The target was endoribonuclease YbeY, from bacteria.

Target sequence: MSILLTTDEEIRELNSRYRDKDRATDVLSFPMDDDLLMGDVVISIERAIFQAGEYGFSEDEETARLLIHGTLHLLGYDHENGGRQAAKMKRKEDELMAALKAGALI

Starting binder sequence: GIYIYVSSNLGYDSDKYAEKVSKFIKKLIKKSDFKEAKLNPDDEIEVKKEGNIDYFIERVLKAFEKNKKKVISDQ

Predicted structure:
Amino acid sequence: MSILLTTDEEIRELNSRYRDKDRATDVLSFPMDDDLLMGDVVISIERAIFQAGEYGFSEDEETARLLIHGTLHLLGYDHENGGRQAAKMKRKEDELMAALKAGALI
Amino acid sequence: GIYIYVSSNLGYDSDKYAEKVSKFIKKLIKKSDFKEAKLNPDDEIEVKKEGNIDYFIERVLKAFEKNKKKVISDQ
């Protein structure tokens, strides 16, 4: 499993290359065919800082949120079609965020 | 194992992001959803400061490319 911490410009290049979207995004996930092999996650730190300011979160909290979100996609969680899948992913995100808060990491 | 790459374009203080993310992922891999993944919480996390985007594409993203699913973003 690899994690790239990068800029808006560099994640934009990846988003253009792999999704044909010529714009920055906050996180990209590159899953493997076998969900237990994980894959790779790319996070724009610049986008995380901007979103933290916009949402009223700390930078650490927003970075952790994006990491959790991206890694859950590698594990096969999906929220694209809404409903029960989105609720399941949200509950897991909340659980993992709570674990980081309990550990005083955010 | 787990590899953290940090872009050289994030500035002089970029090591702090790797340190934070290293602590986050170590805590997360102890959870049941991550136990069946090929990630061991006792494995050392390796930080790489060679975060050139071309290096990441060639050495990381292209590794096992035939075994990768479609890339995901919510935006």

All structures and effects on binding were computed from predicted interfaces rather than measured.

## Variant 1: K27Q and D74E

By the model's reckoning, the K27Q/D74E variant bound far more weakly than the starting binder, which remained the template. In helix 1, Q27 kept the lysine's contacts with target L100 and L105. Near the C-terminus, D74 had hydrogen-bonded to target H69, H73 and H79, and the longer glutamate lost all three, a likely cost. The binder's first strand also slipped along its target partner.

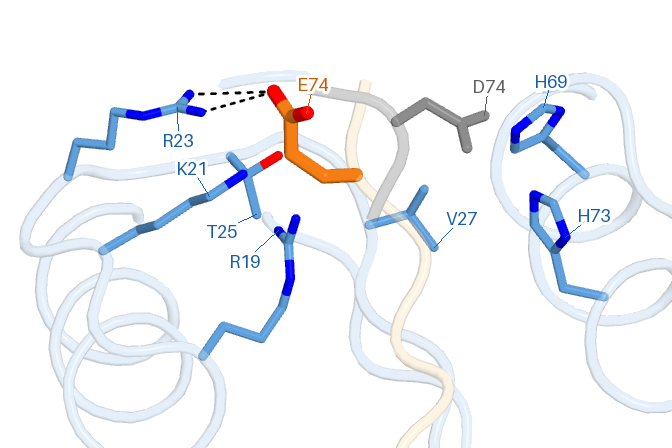
D74E near target H69 and H73, with the old side chain gray, the new one orange and target residues blue. In every panel, a dashed line is a polar contact in that particular model; only those that persist from model to model count as bonds in the text.

## Variant 2: Y3F and I72K

Y3F with I72K amounted to a neutral change in predicted binding and was not retained. In strand 1, F3 preserved the backbone hydrogen bonds to target M1 and I3. In the C-terminal loop, K72 exchanged packing against target P31 for a salt bridge to target D78, perhaps an even trade.

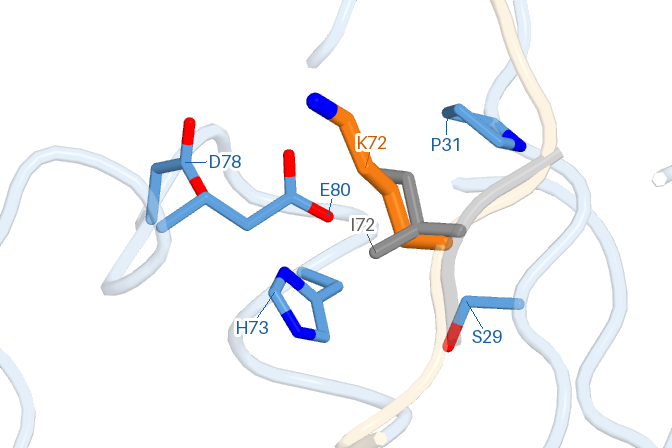
I72K with target S29, P31, H73, D78 and E80.

## Variant 3: L10A and L28F

With L10A and L28F, the modelled grip on the target was about as tight as before, and the template stood. Shortening loop residue L10 removed contacts with target L5, T6 and I45. In helix 1, F28 met the same target residues as leucine had (L67, I68, L96 and L100), suggesting that this hydrophobic patch had room for a ring.

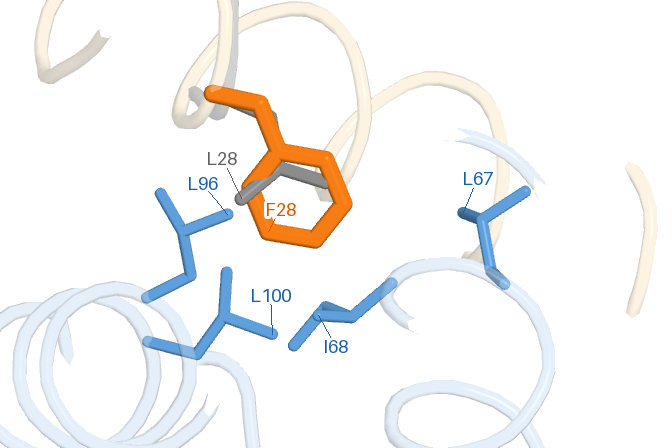
L28F with target L67, I68, L96 and L100.

## Variant 4: E65L and K68I

Set against the template, the E65L/K68I variant was a much weaker predicted binder. E65, in helix 2, had made no stable contact, while loop residue K68 had touched target M32 and formed a salt bridge with target D40. The variant could not be placed reliably on the target, leaving the cause unresolved.

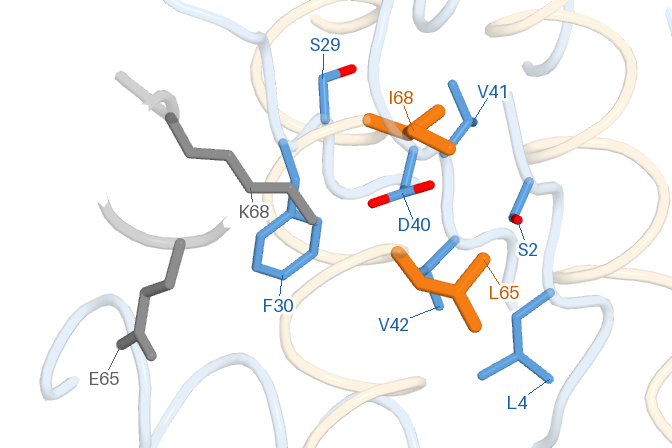
K68I and E65L laid onto the earlier design's pose, near target F30, D40 and V42.

## Variant 5: A18G and K31F

A18G and K31F raised the predicted affinity, and this variant became the template. Position 18, in helix 1, only grazed target L5 with either residue. Just beyond that helix, F31 kept the lysine's contact with target L96 and added A99. A ring plausibly suited this nonpolar surface better than a charged side chain, although neither replacement was tested alone.

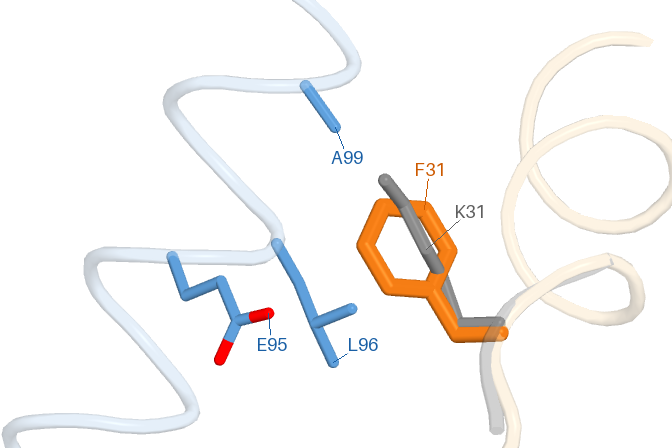
K31F with target E95, L96 and A99.

## Variant 6: S7Q and S73W

The model rated the S7Q/S73W variant far below the template as a binder. In strand 1, Q7 retained backbone pairing but lost the hydrogen bond to target E10. In the C-terminal loop, W73 gained contact with target L28 but gave up the serine's hydrogen bonds to target R19 and T25. The extra packing apparently did not repay these polar losses.

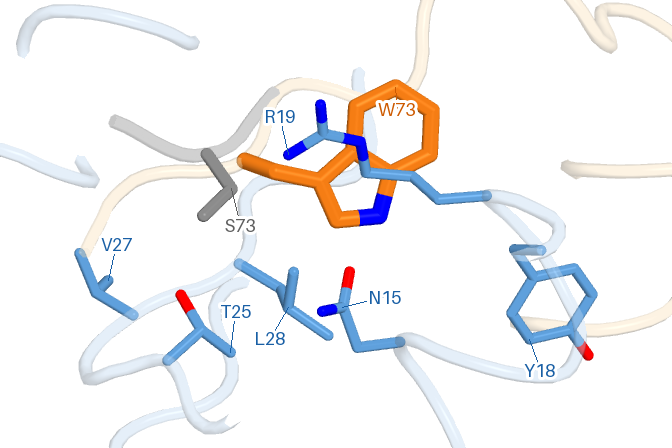
S73W with target Y18, R19, T25 and L28.

## Variant 7: Y5F and I72E

Y5F with I72E was a downgrade to predicted binding. F5 preserved the tyrosine's strand pairing and its packing against target S2 and L4. E72 lost contact with target P31 and brought a negative charge close to target D78 and E80. Since K72 had also lost that contact without an overall penalty, repulsion was the likelier explanation.

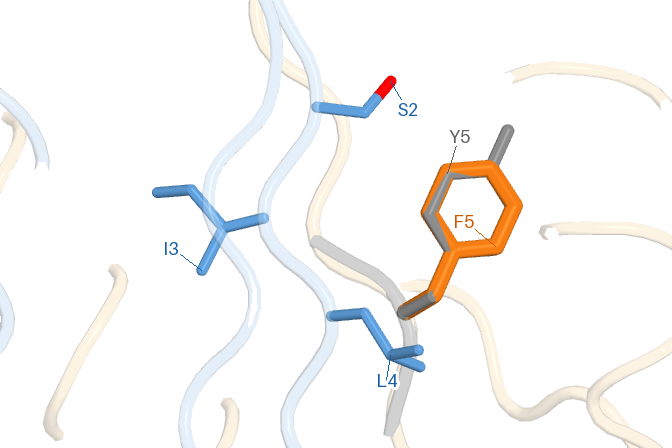
Y5F with target S2, I3 and L4.

## Variant 8: Y3S and F24Y

The Y3S/F24Y variant had a tighter predicted grip than before and became the template. S3 kept the backbone bonds to target M1 and I3, which needed no aromatic side chain. In helix 1, Y24 still lay against target A64, L67, L100, L105 and I106, but no longer D60. Farther away, binder K68 and K69 gained hydrogen bonds to target D33. The local contacts did not explain the improvement.

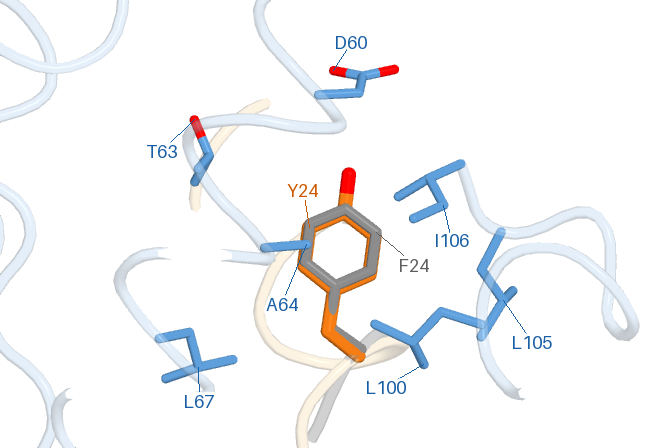
F24Y with target D60, A64, L67, L100, L105 and I106.

## Variant 9: N40S and I57L

Compared with the template, the N40S/I57L variant was predicted to bind far more weakly. Loop position 40 made no lasting contact with either residue. In helix 2, I57 had rested on target L14 and R17, whereas leucine reached only L14. The two side chains are equal in size but branch differently, so shape may have mattered.

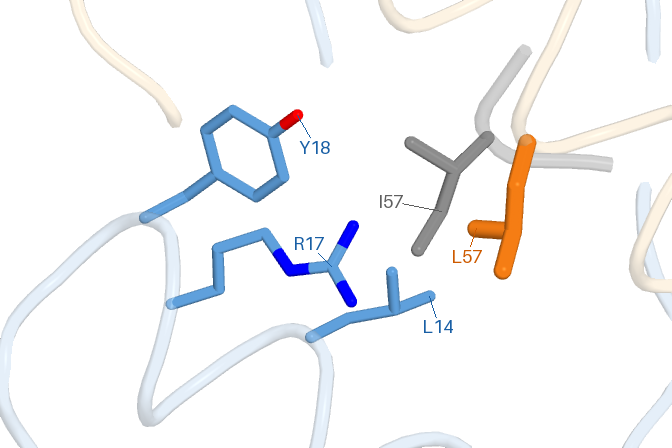
I57L with target L14, R17 and Y18.

## Variant 10: A37G and I57L

A37G and I57L sharply lowered the computed affinity. Glycine removed the loop's methyl group that had touched target M38. L57 left target L14 and R17 for L4, and strand 1 shifted by two residues, pairing binder Y5 with target M1. This suggested a wider rearrangement of the interface.

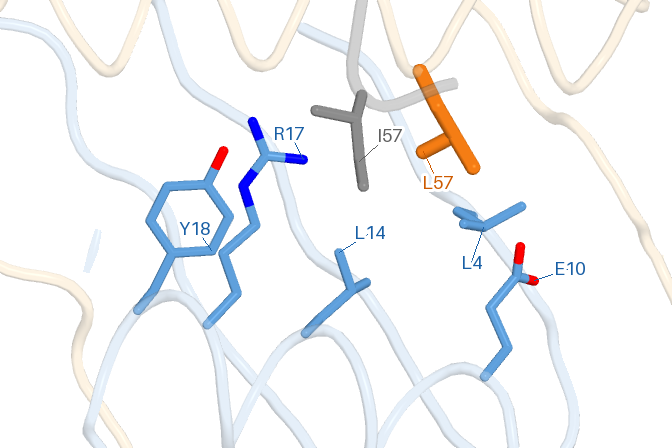
I57L with target L4, E10, L14, R17 and Y18.

## Variant 11: I53L and K68R

According to the model, the I53L/K68R variant was a weaker binder than the template. In helix 2, L53 added target E10 and E13 to the existing L14 contact. R68 traded its contacts with target D33 for F30, M32 and a salt bridge to D40. Binder F64 meanwhile left target Y18, F30 and P31, possibly outweighing those gains.

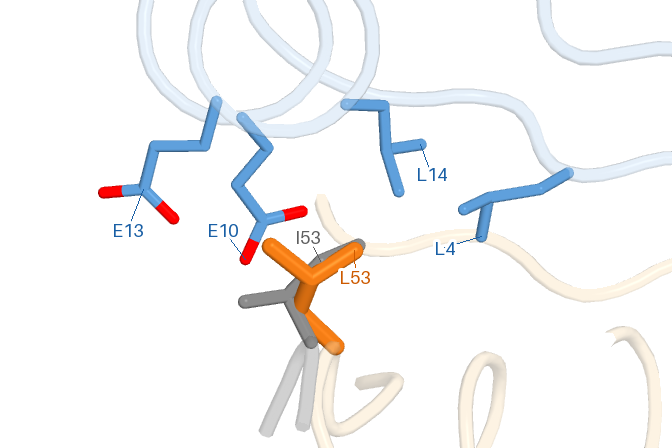
I53L with target L4, E10, E13 and L14.

## Variant 12: K26N and I57L

K26N with I57L represented a large loss of predicted binding. Position 26, in helix 1, had no consistent target contact before or after. L57 again moved to target L4, and strand 1 again slipped. The same outcome with three different partner replacements implicated I57L, although it was never tested alone.

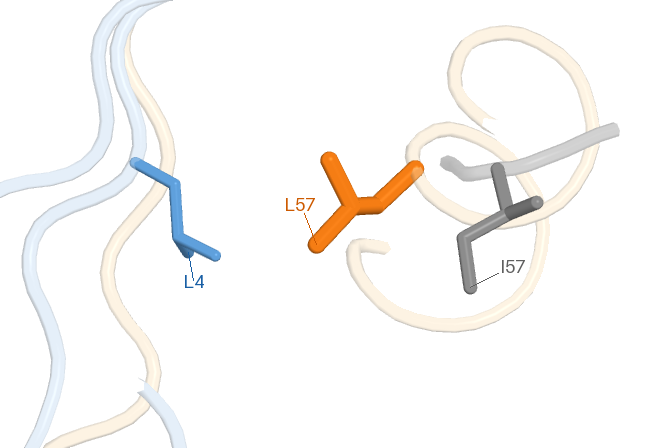
I57L with target L4, showing the old binder laid onto the new pose.

## Variant 13: F64R and D74S

The F64R/D74S variant held the target more loosely in the prediction. In helix 2, R64 abandoned the ring's packing against target Y18, F30 and P31 for contact with M32 and a salt bridge to D40. S74 hydrogen-bonded to target D26 instead of the three histidines. Either exchange could have caused the decline.

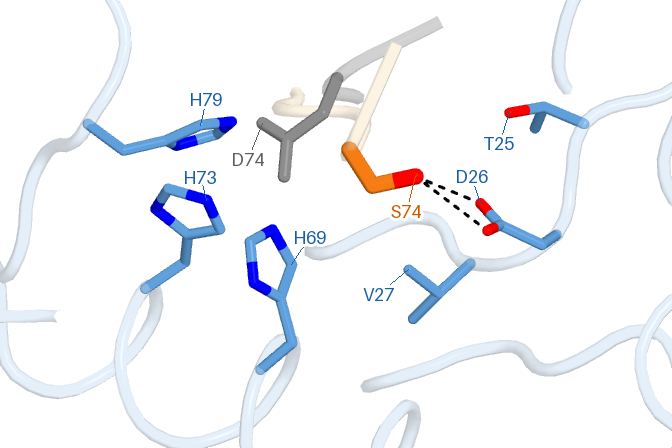
D74S with target D26, H69, H73 and H79.

## Variant 14: E36D and F56H

Beside the template, the E36D/F56H variant was a much poorer predicted binder. Shortening loop residue E36 removed only a marginal contact with target L36. In helix 2, F56 had packed against target L4, whereas the smaller, more polar histidine merely brushed target S2. Strand 1 slipped as well, perhaps because this hydrophobic support was gone.

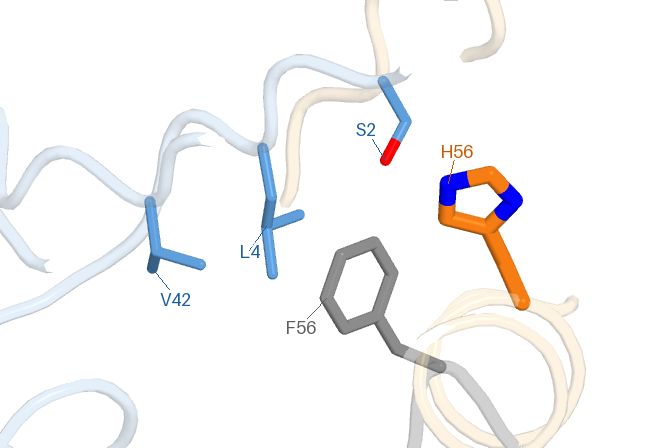
F56H with target S2, L4 and V42.

## Variant 15: V60Y and S73Y

V60Y and S73Y greatly reduced the predicted affinity. In helix 2, valine had scarcely reached the target, while Y60 contacted its L14, Y18, F30, D40 and V42. Y73, however, lost the hydrogen bonds to target R19 and T25, as W73 had. This again suggested a need for a small polar residue there, though crowding by Y60 could not be excluded.

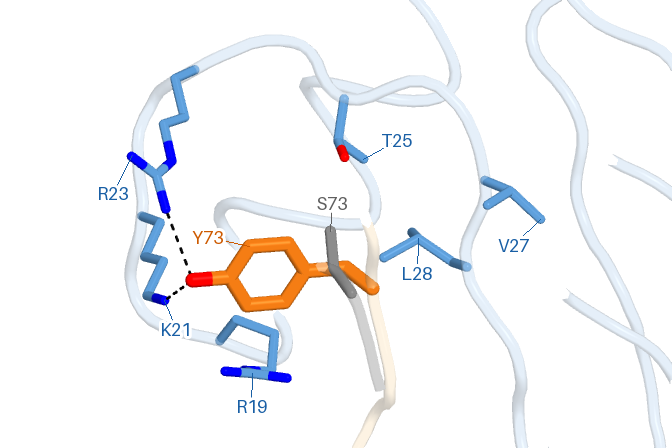
S73Y with target R19, R23, T25 and L28.

## Variant 16: Y24K and D74T

The model judged the Y24K/D74T variant a far weaker binder than the template. K24 formed a salt bridge to target D60 but lost target L67 and I106, probably fitting the nonpolar patch less well than a ring. T74, like the other replacements of D74, lost the hydrogen bonds to the target histidines.

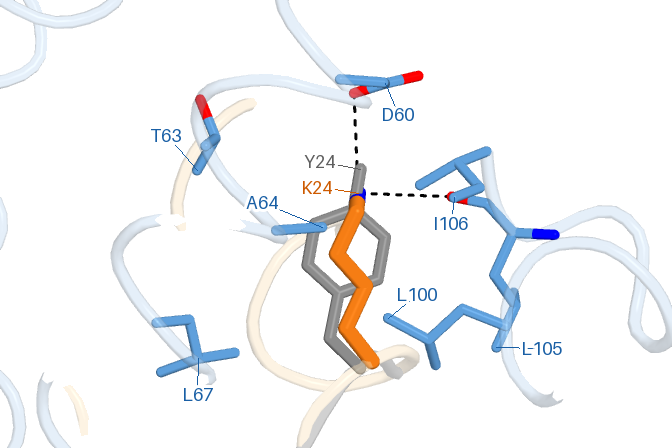
Y24K with target D60, A64, L67, L100, L105 and I106.

## Final design and target preferences

The best design was variant 8, which carried Y3S, A18G, F24Y and K31F. It had a confidently modelled interface and better predicted binding than the starting binder.

Final binder sequence: GISIYVSSNLGYDSDKYGEKVSKYIKKLIKFSDFKEAKLNPDDEIEVKKEGNIDYFIERVLKAFEKNKKKVISDQ

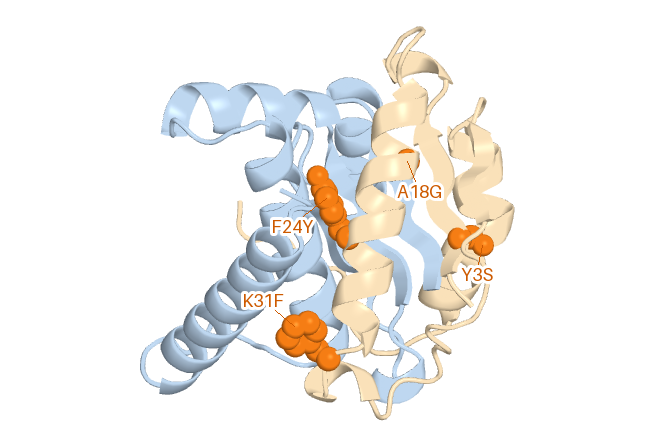
The whole final complex, with the target pale blue, the binder pale orange and side chains that differ from the start as orange spheres.

With every replacement made in a pair, preferences at single positions remained inferences. The predictions favored a first strand paired in its original register with target residues 1–5, with latitude in the side chain at binder position 3. Against the hydrophobic target surface around L67, L96 and L100, they favored an aromatic residue at binder position 24, leucine or phenylalanine at 28, and phenylalanine at 31.

In helix 2, they favored keeping F56 against target L4, the β-branched I57 against target L14 and R17, and F64 against target Y18, F30 and P31. The binder's tail fared best with the small hydroxyl side chain of S73 at target R19 and T25, and the short carboxylate of D74 at target H69, H73 and H79.

The predictions argued against leucine at binder position 57, a negative charge at 72, bulky rings at 73, and trading the aromatic packing at 24 or 64 for a salt bridge.